# Interface chemistry of a minibinder against a VapC family toxin

The site to be bound mixes exposed hydrophobic side chains with loop backbone and several arginines, so a partner must cover nonpolar surface without stranding polar groups away from water. It belongs to a VapC family toxin from a type II toxin-antitoxin system of Chloroflexales. All structures and effects on binding described here are computational predictions, not measurements.

Target sequence: MKPFTQLPDGAEIFIDTNIFVLAGAAGNLGTQCQELLSRVRQRHIRGFTATFVVAEVTHRVMVNEARAQLQRTARETVERLQQDPALIRSLTRHLAVASDIGKAGVDILPLTVKDLHASKAYRRDYGLLTNDSLIVAVMRNQRLRHLASHDGGFSRVAGLQLWNPGRE

Starting minibinder, 81 residues: NDHFSLMNMGREALRAGDIALAKAILNVYKLDLQEAIKELEDFLKSPEGASDPEELKKLISDVEDAEEIYESFKKMLRAAQ

The binder initially meets the target through its N-terminal loop and helices 1, 2 and 4. Each design is made from, and compared with, the best one so far, called the template. Target residues are always labelled as such; all others are the binder's.

## The N-terminal loop and helices 2 and 4

The first design has methionine in place of Phe4, leucine in place of Ile25, and arginine in place of both Leu31 and Glu68, and is predicted to compromise binding severely. The model cannot place it reliably. In the template, Phe4 lies against target Phe20, Val57, Val97 and Ile101, Leu31 against target Arg72, and Glu68 pairs with target Arg167. Lost aromatic packing and charge repulsion are both plausible causes.

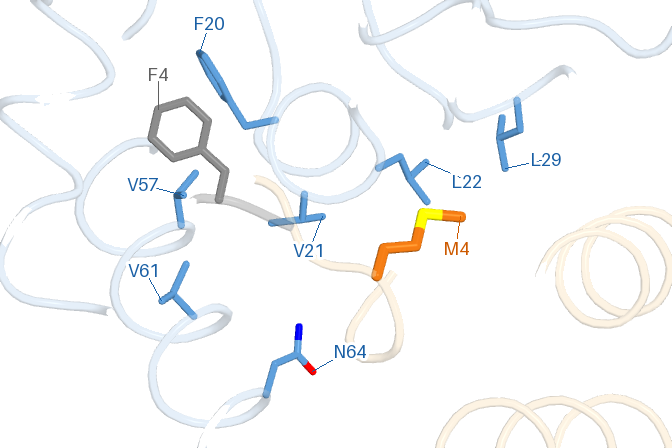
Methionine (orange) in place of Phe4 (gray), overlaid on the template's pose, with target residues including Phe20, Val57 and Val61 in blue. Here and below, any dashes link polar atoms that lie close in one sampled model; the discussion ignores those that don't recur across predictions.

Once lysine stands in place of Ala20 in helix 2, the modelled interaction is strengthened. Neither side chain keeps a contact with the target, so there is no direct explanation, although Ile69 in helix 4 now rests on target Ala25. This design becomes the template.

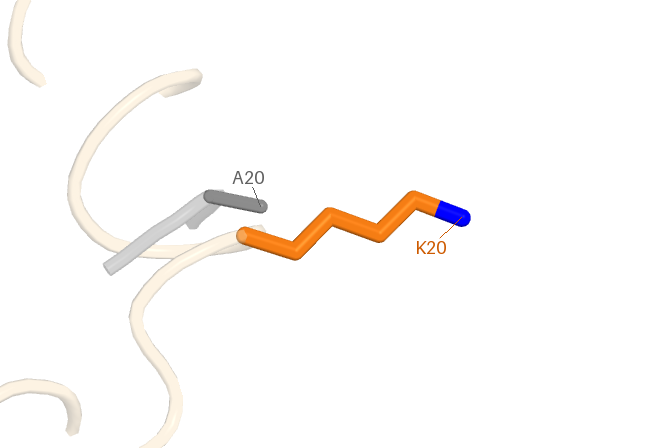
Lysine in place of Ala20, with no target residue near enough to draw.

With arginine introduced in place of Glu68 in helix 4, the binder is expected to become weaker. The glutamate lies against target Gly27, whereas the arginine meets target Ala26. A positive charge probably suits this region poorly, since target Arg167 is nearby. Glu68 stays.

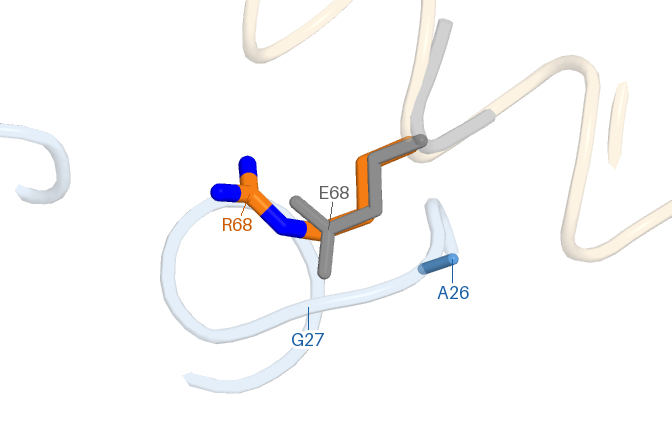
Arginine in place of Glu68, beside target Ala26 and Gly27.

With alanine in place of Ser72, a turn further along, the predicted complex seems just as tightly bound. Both small side chains only graze target Ala26, suggesting that the hydroxyl adds little. The template keeps serine.

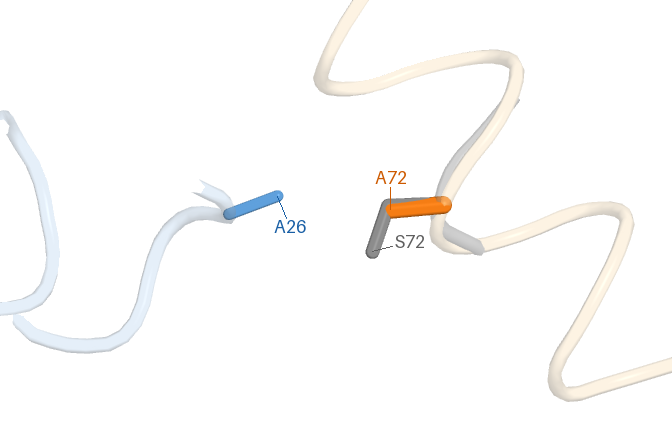
Alanine in place of Ser72, beside target Ala26.

## The helical face and its adjoining loop

Glutamine in place of Met7 in helix 1 makes the binder inferior to the template in predicted binding. Methionine covers target Gly24 and Ala25; glutamine keeps the latter contact and hydrogen-bonds to the backbone of target Ala26. Meanwhile Ser5 loses its hydrogen bond to target Ala23, and Ile69 leaves target Ala25. The new polar contact apparently does not repay these losses.

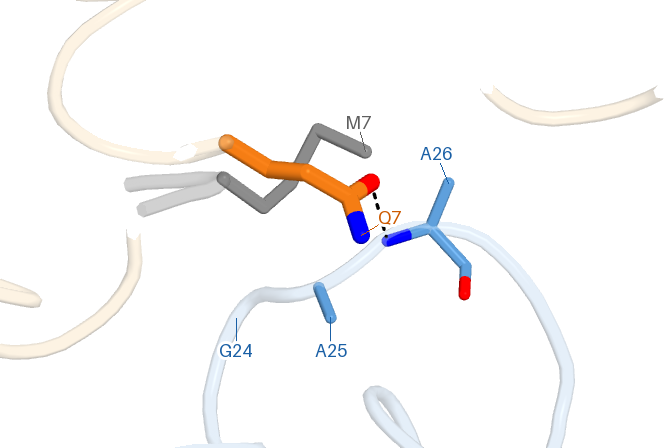
Glutamine in place of Met7, against target Gly24, Ala25 and Ala26.

Threonine in place of Ser5, glutamate in place of both Leu6 and Asp32, and lysine in place of Glu68 together appear to compromise computed binding. The binder shifts. Position 5 loses its backbone partner at target Ala23, position 6 leaves target Asn64, and position 68 leaves target Gly27, while Glu32 preserves the salt bridge to target Arg67. Any of these losses could contribute.

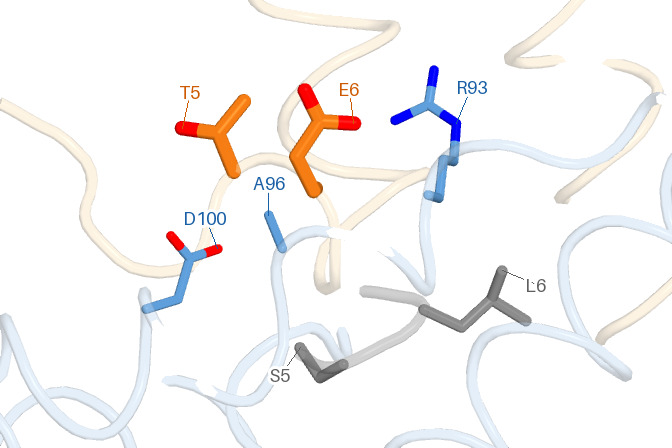
Glutamate in place of Leu6 and threonine in place of Ser5, near target Arg93, Ala96 and Asp100, with the old binder overlaid on the new pose.

Once lysine is put in place of Val28 in helix 2, the predicted interaction is badly undermined. Valine sits against target Arg67, and the lysine variant finds no dependable binding arrangement. A compact nonpolar residue can lie along an arginine's hydrocarbon stem, whereas lysine probably brings both excess length and a repelling charge.

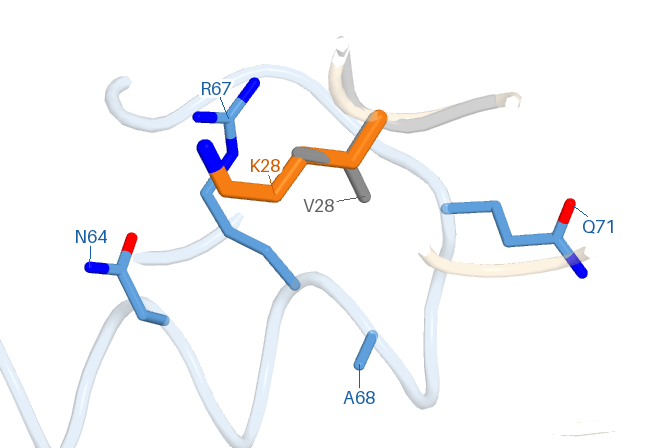
Lysine in place of Val28, overlaid on the template's pose near target Asn64, Arg67, Ala68 and Gln71.

Given leucine in place of Phe4, methionine in place of Val28, arginine in place of Asp32 and alanine in place of Asp65, the binder is computed to become far weaker. Its placement is uncertain. The mutations remove the acids that pair with target Arg67 and Arg167 and reshape the nonpolar contacts at positions 4 and 28, so no single one can be blamed.

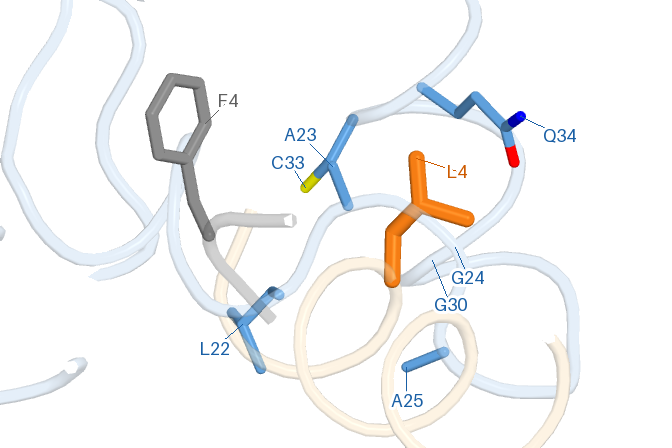
Leucine in place of Phe4, overlaid on the template's pose near target Leu22, Ala23, Gly24 and Gln34.

With threonine in place of Asn8 and lysine in place of Ile69, the modelled complex seems much more loosely bound. Again, no trustworthy arrangement emerges. Asn8 in helix 1 only skims target Ala23 and Gly24, while Ile69 covers target Ala25. Setting a charge against that methyl group may be costly, though threonine could also contribute.

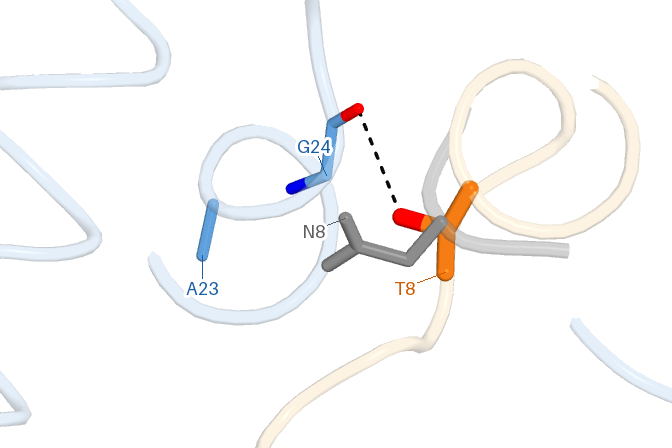
Threonine in place of Asn8, beside target Ala23 and Gly24.

Aspartate in place of Asn1, glutamate in place of both Asp2 and Ser61, and arginine in place of Glu12 leave the binder inferior to the template in predicted affinity. In helix 1, the salt bridge from Glu12 to target Arg93 gives way to neighbouring positive charges, and position 61 loses its hydrogen bond to target Arg167. These costs may outweigh the new contact of Glu2 with target Ala104 and the new pairing of Glu64 with target Arg167.

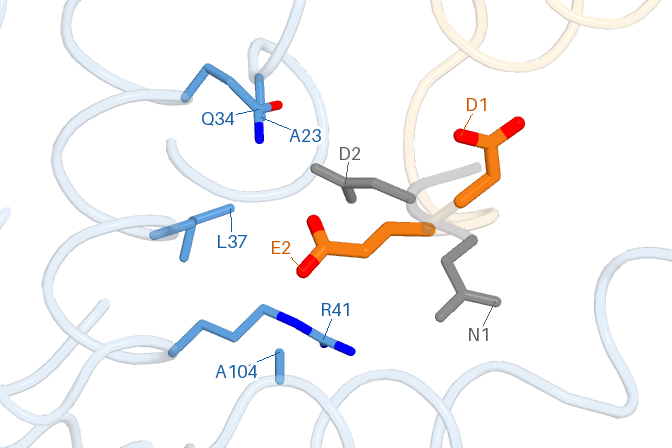
Glutamate in place of Asp2 and aspartate in place of Asn1, near target Gln34, Leu37, Arg41 and Ala104.

By the calculation, isoleucine in place of Met9 and glutamate in place of Met76 appear to boost binding. In helix 1, Ile9 retains the contacts with target Glu65 and Arg93 and exchanges target Ala68 for Asn64. Glu76 in helix 4 just reaches target Ala26. The binder also shifts, moving Phe4 from target Val57, Val97 and Asp100 to target Ala23, Leu37 and Ala104. The separate effects are unresolved, and both mutations enter the template.

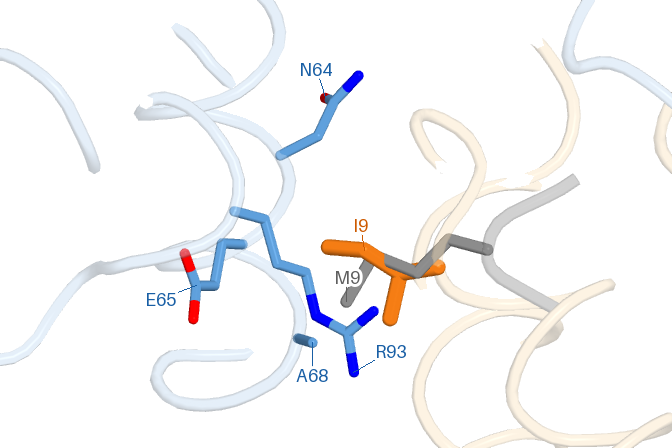
Isoleucine in place of Met9, among target Asn64, Glu65, Ala68 and Arg93.

Once alanine is set in place of Gly49, the predicted interaction is preserved as in the template. Neither residue engages the target from this position in helix 3, and the loss of packing between Asn27 and target Gln71 has no evident cost. Glycine is retained.

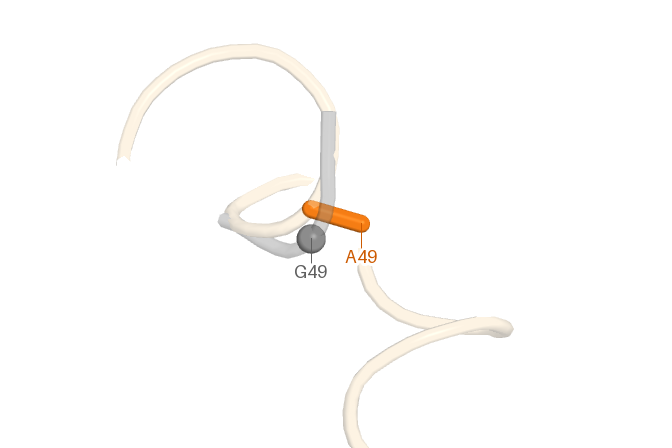
Alanine in place of Gly49, with no target residue within drawing range.

## The N-terminus and the contacts near target arginines

With lysine introduced in place of His3 in the N-terminal loop, the binder is predicted to become weaker. A hydrogen bond to target Arg41 gives way to a salt bridge with target Asp100, and the binder shifts, taking Phe4 to target Val57, Val61 and Val97. The ion pair apparently fails to compensate for the lost bond or the rearrangement, and the template is unchanged.

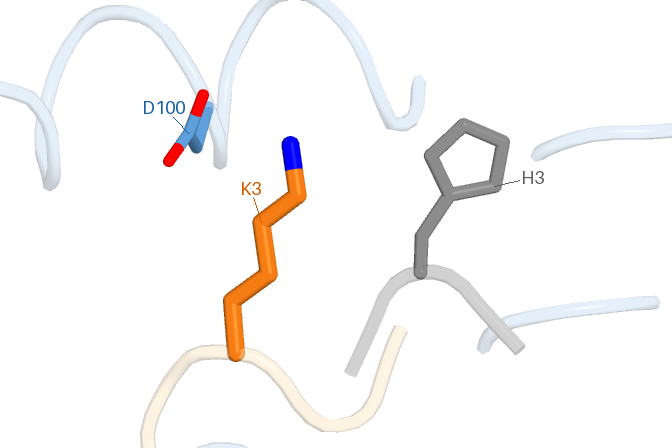
Lysine in place of His3, near target Asp100, with the old binder overlaid on the new pose.

With arginine in place of Glu68, now on the current template, the computed complex seems far more loosely bound. Here the glutamate hydrogen-bonds to the backbone of target Asn28 and Leu29. Arginine, whose side chain cannot accept such bonds, merely brushes target Arg167 and Glu168, while Glu64 and Asp65 lose their salt bridges to target Arg167. The richer network at stake may explain why the penalty is larger than before.

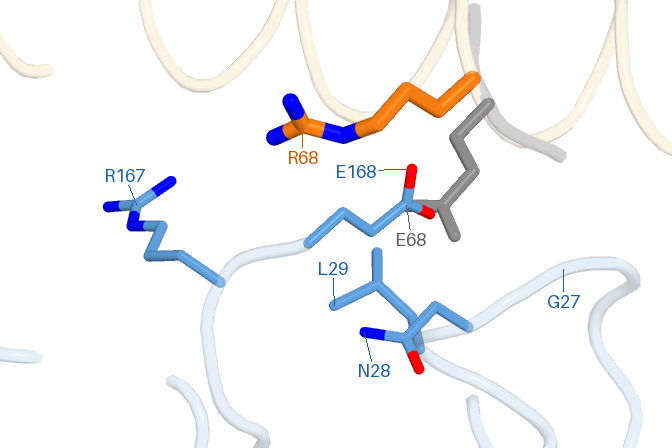
Arginine in place of Glu68, near target Asn28, Leu29, Arg167 and Glu168.

Leucine in place of Asp2, lysine in place of His3, serine in place of Asn8 and valine in place of Ile25 make the binder superior to the template in predicted binding. Where aspartate has no lasting partner, Leu2 settles against target Phe20, Asp100 and Ala104. Asn1 gains a hydrogen bond to target Gln34, and Phe4 returns to target Val57. Contacts at positions 3, 8 and 25 all diminish, so hydrophobic burial of Leu2 is a plausible but unisolated cause. All four mutations are carried forward, including the lysine that is unfavorable alone.

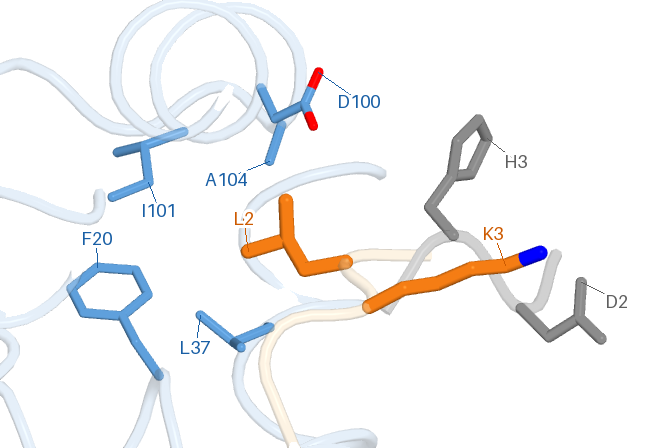
Leucine in place of Asp2 and lysine in place of His3, near target Phe20, Asp100 and Ala104, with the old binder overlaid on the new pose.

In the model, lysine in place of both Arg11 and Glu68 appears to compromise binding greatly. Position 11 in helix 1 loses its hydrogen bond to the backbone of target Gly24. Lys68 pairs with target Glu168 but gives up target Gly27, Asn28 and Arg167. This fits the earlier results for a positive charge at position 68, although the loss of Arg11 may share responsibility.

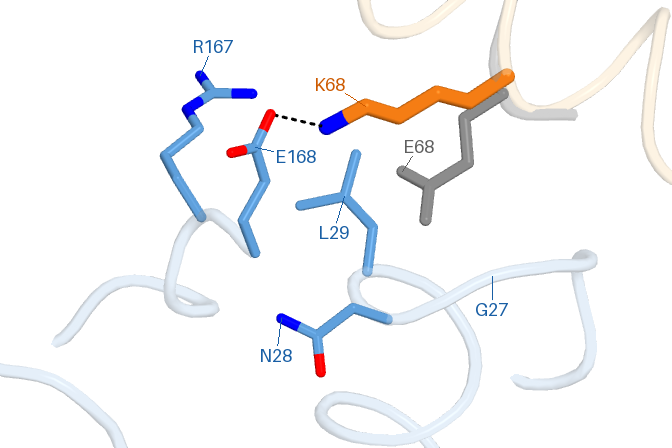
Lysine in place of Glu68, near target Gly27, Asn28, Arg167 and Glu168.

Once helix 2 carries tryptophan in place of Leu21 and glutamate in place of Leu31, the predicted interaction is undermined. Trp21 extends the contact with target Ala68 to target Glu65 and Gln69. Glu31 trades packing against target Arg72 for a salt bridge to target Arg67 and a hydrogen bond to the backbone of target Ala74. Farther away, however, Phe4 leaves target Phe20, so the added contacts may come at the expense of the loop's fit.

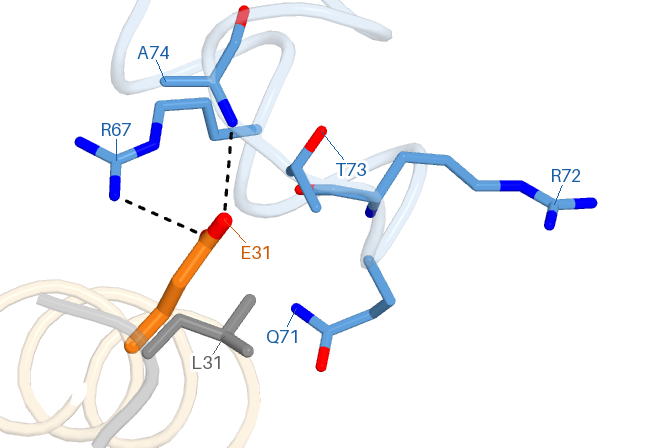
Glutamate in place of Leu31, near target Arg67, Arg72, Thr73 and Ala74.

Once isoleucine is introduced in place of Leu2, the binder is expected to become weaker. The side chain leaves target Phe20, Asp100 and Ala104 for target Leu37, and Asn1 loses its hydrogen bond to target Gln34. Because the two residues are similarly hydrophobic isomers, the position of the branch probably decides the fit. Leucine stays.

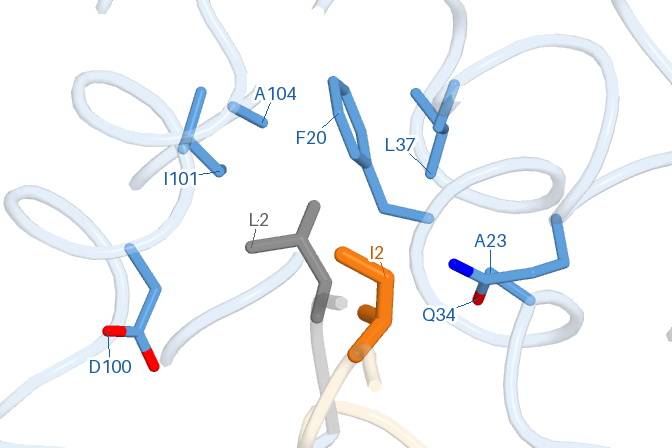
Isoleucine in place of Leu2, among target Phe20, Leu37, Asp100 and Ala104.

## The whole interface

The best design carries Leu2, Lys3, Ser8, Ile9, Lys20, Val25 and Glu76. Its interface is modelled with confidence, and its predicted binding is far better than that of the starting design.

Final sequence: NLKFSLMSIGREALRAGDIKLAKAVLNVYKLDLQEAIKELEDFLKSPEGASDPEELKKLISDVEDAEEIYESFKKELRAAQ

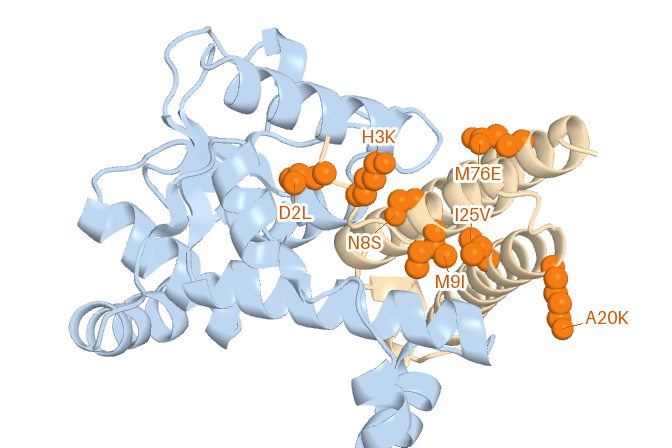
The final complex, with the target in pale blue, the binder in pale orange and the side chains that differ from the start as orange spheres.

The predictions favor an N-terminal loop that covers the hydrophobic patch around target Phe20, with leucine rather than isoleucine at position 2. Phenylalanine suits position 4, although its replacements occur only alongside other mutations. On the helices, they favor nonpolar side chains, notably Met7 over target Ala25 and Val28 against target Arg67, with less direct support for Ile9 and Ile69.

They also favor acids facing the target's arginines: Glu12 at target Arg93, Asp32 at target Arg67, and Asp65 and Glu68 at target Arg167. The evidence is clearest for Glu68, which, like Arg11, also hydrogen-bonds to target backbone. The changes to avoid are a positive charge at position 28 or 68, and probably at 12, glutamine at position 7, and new contacts that displace the loop from its patch.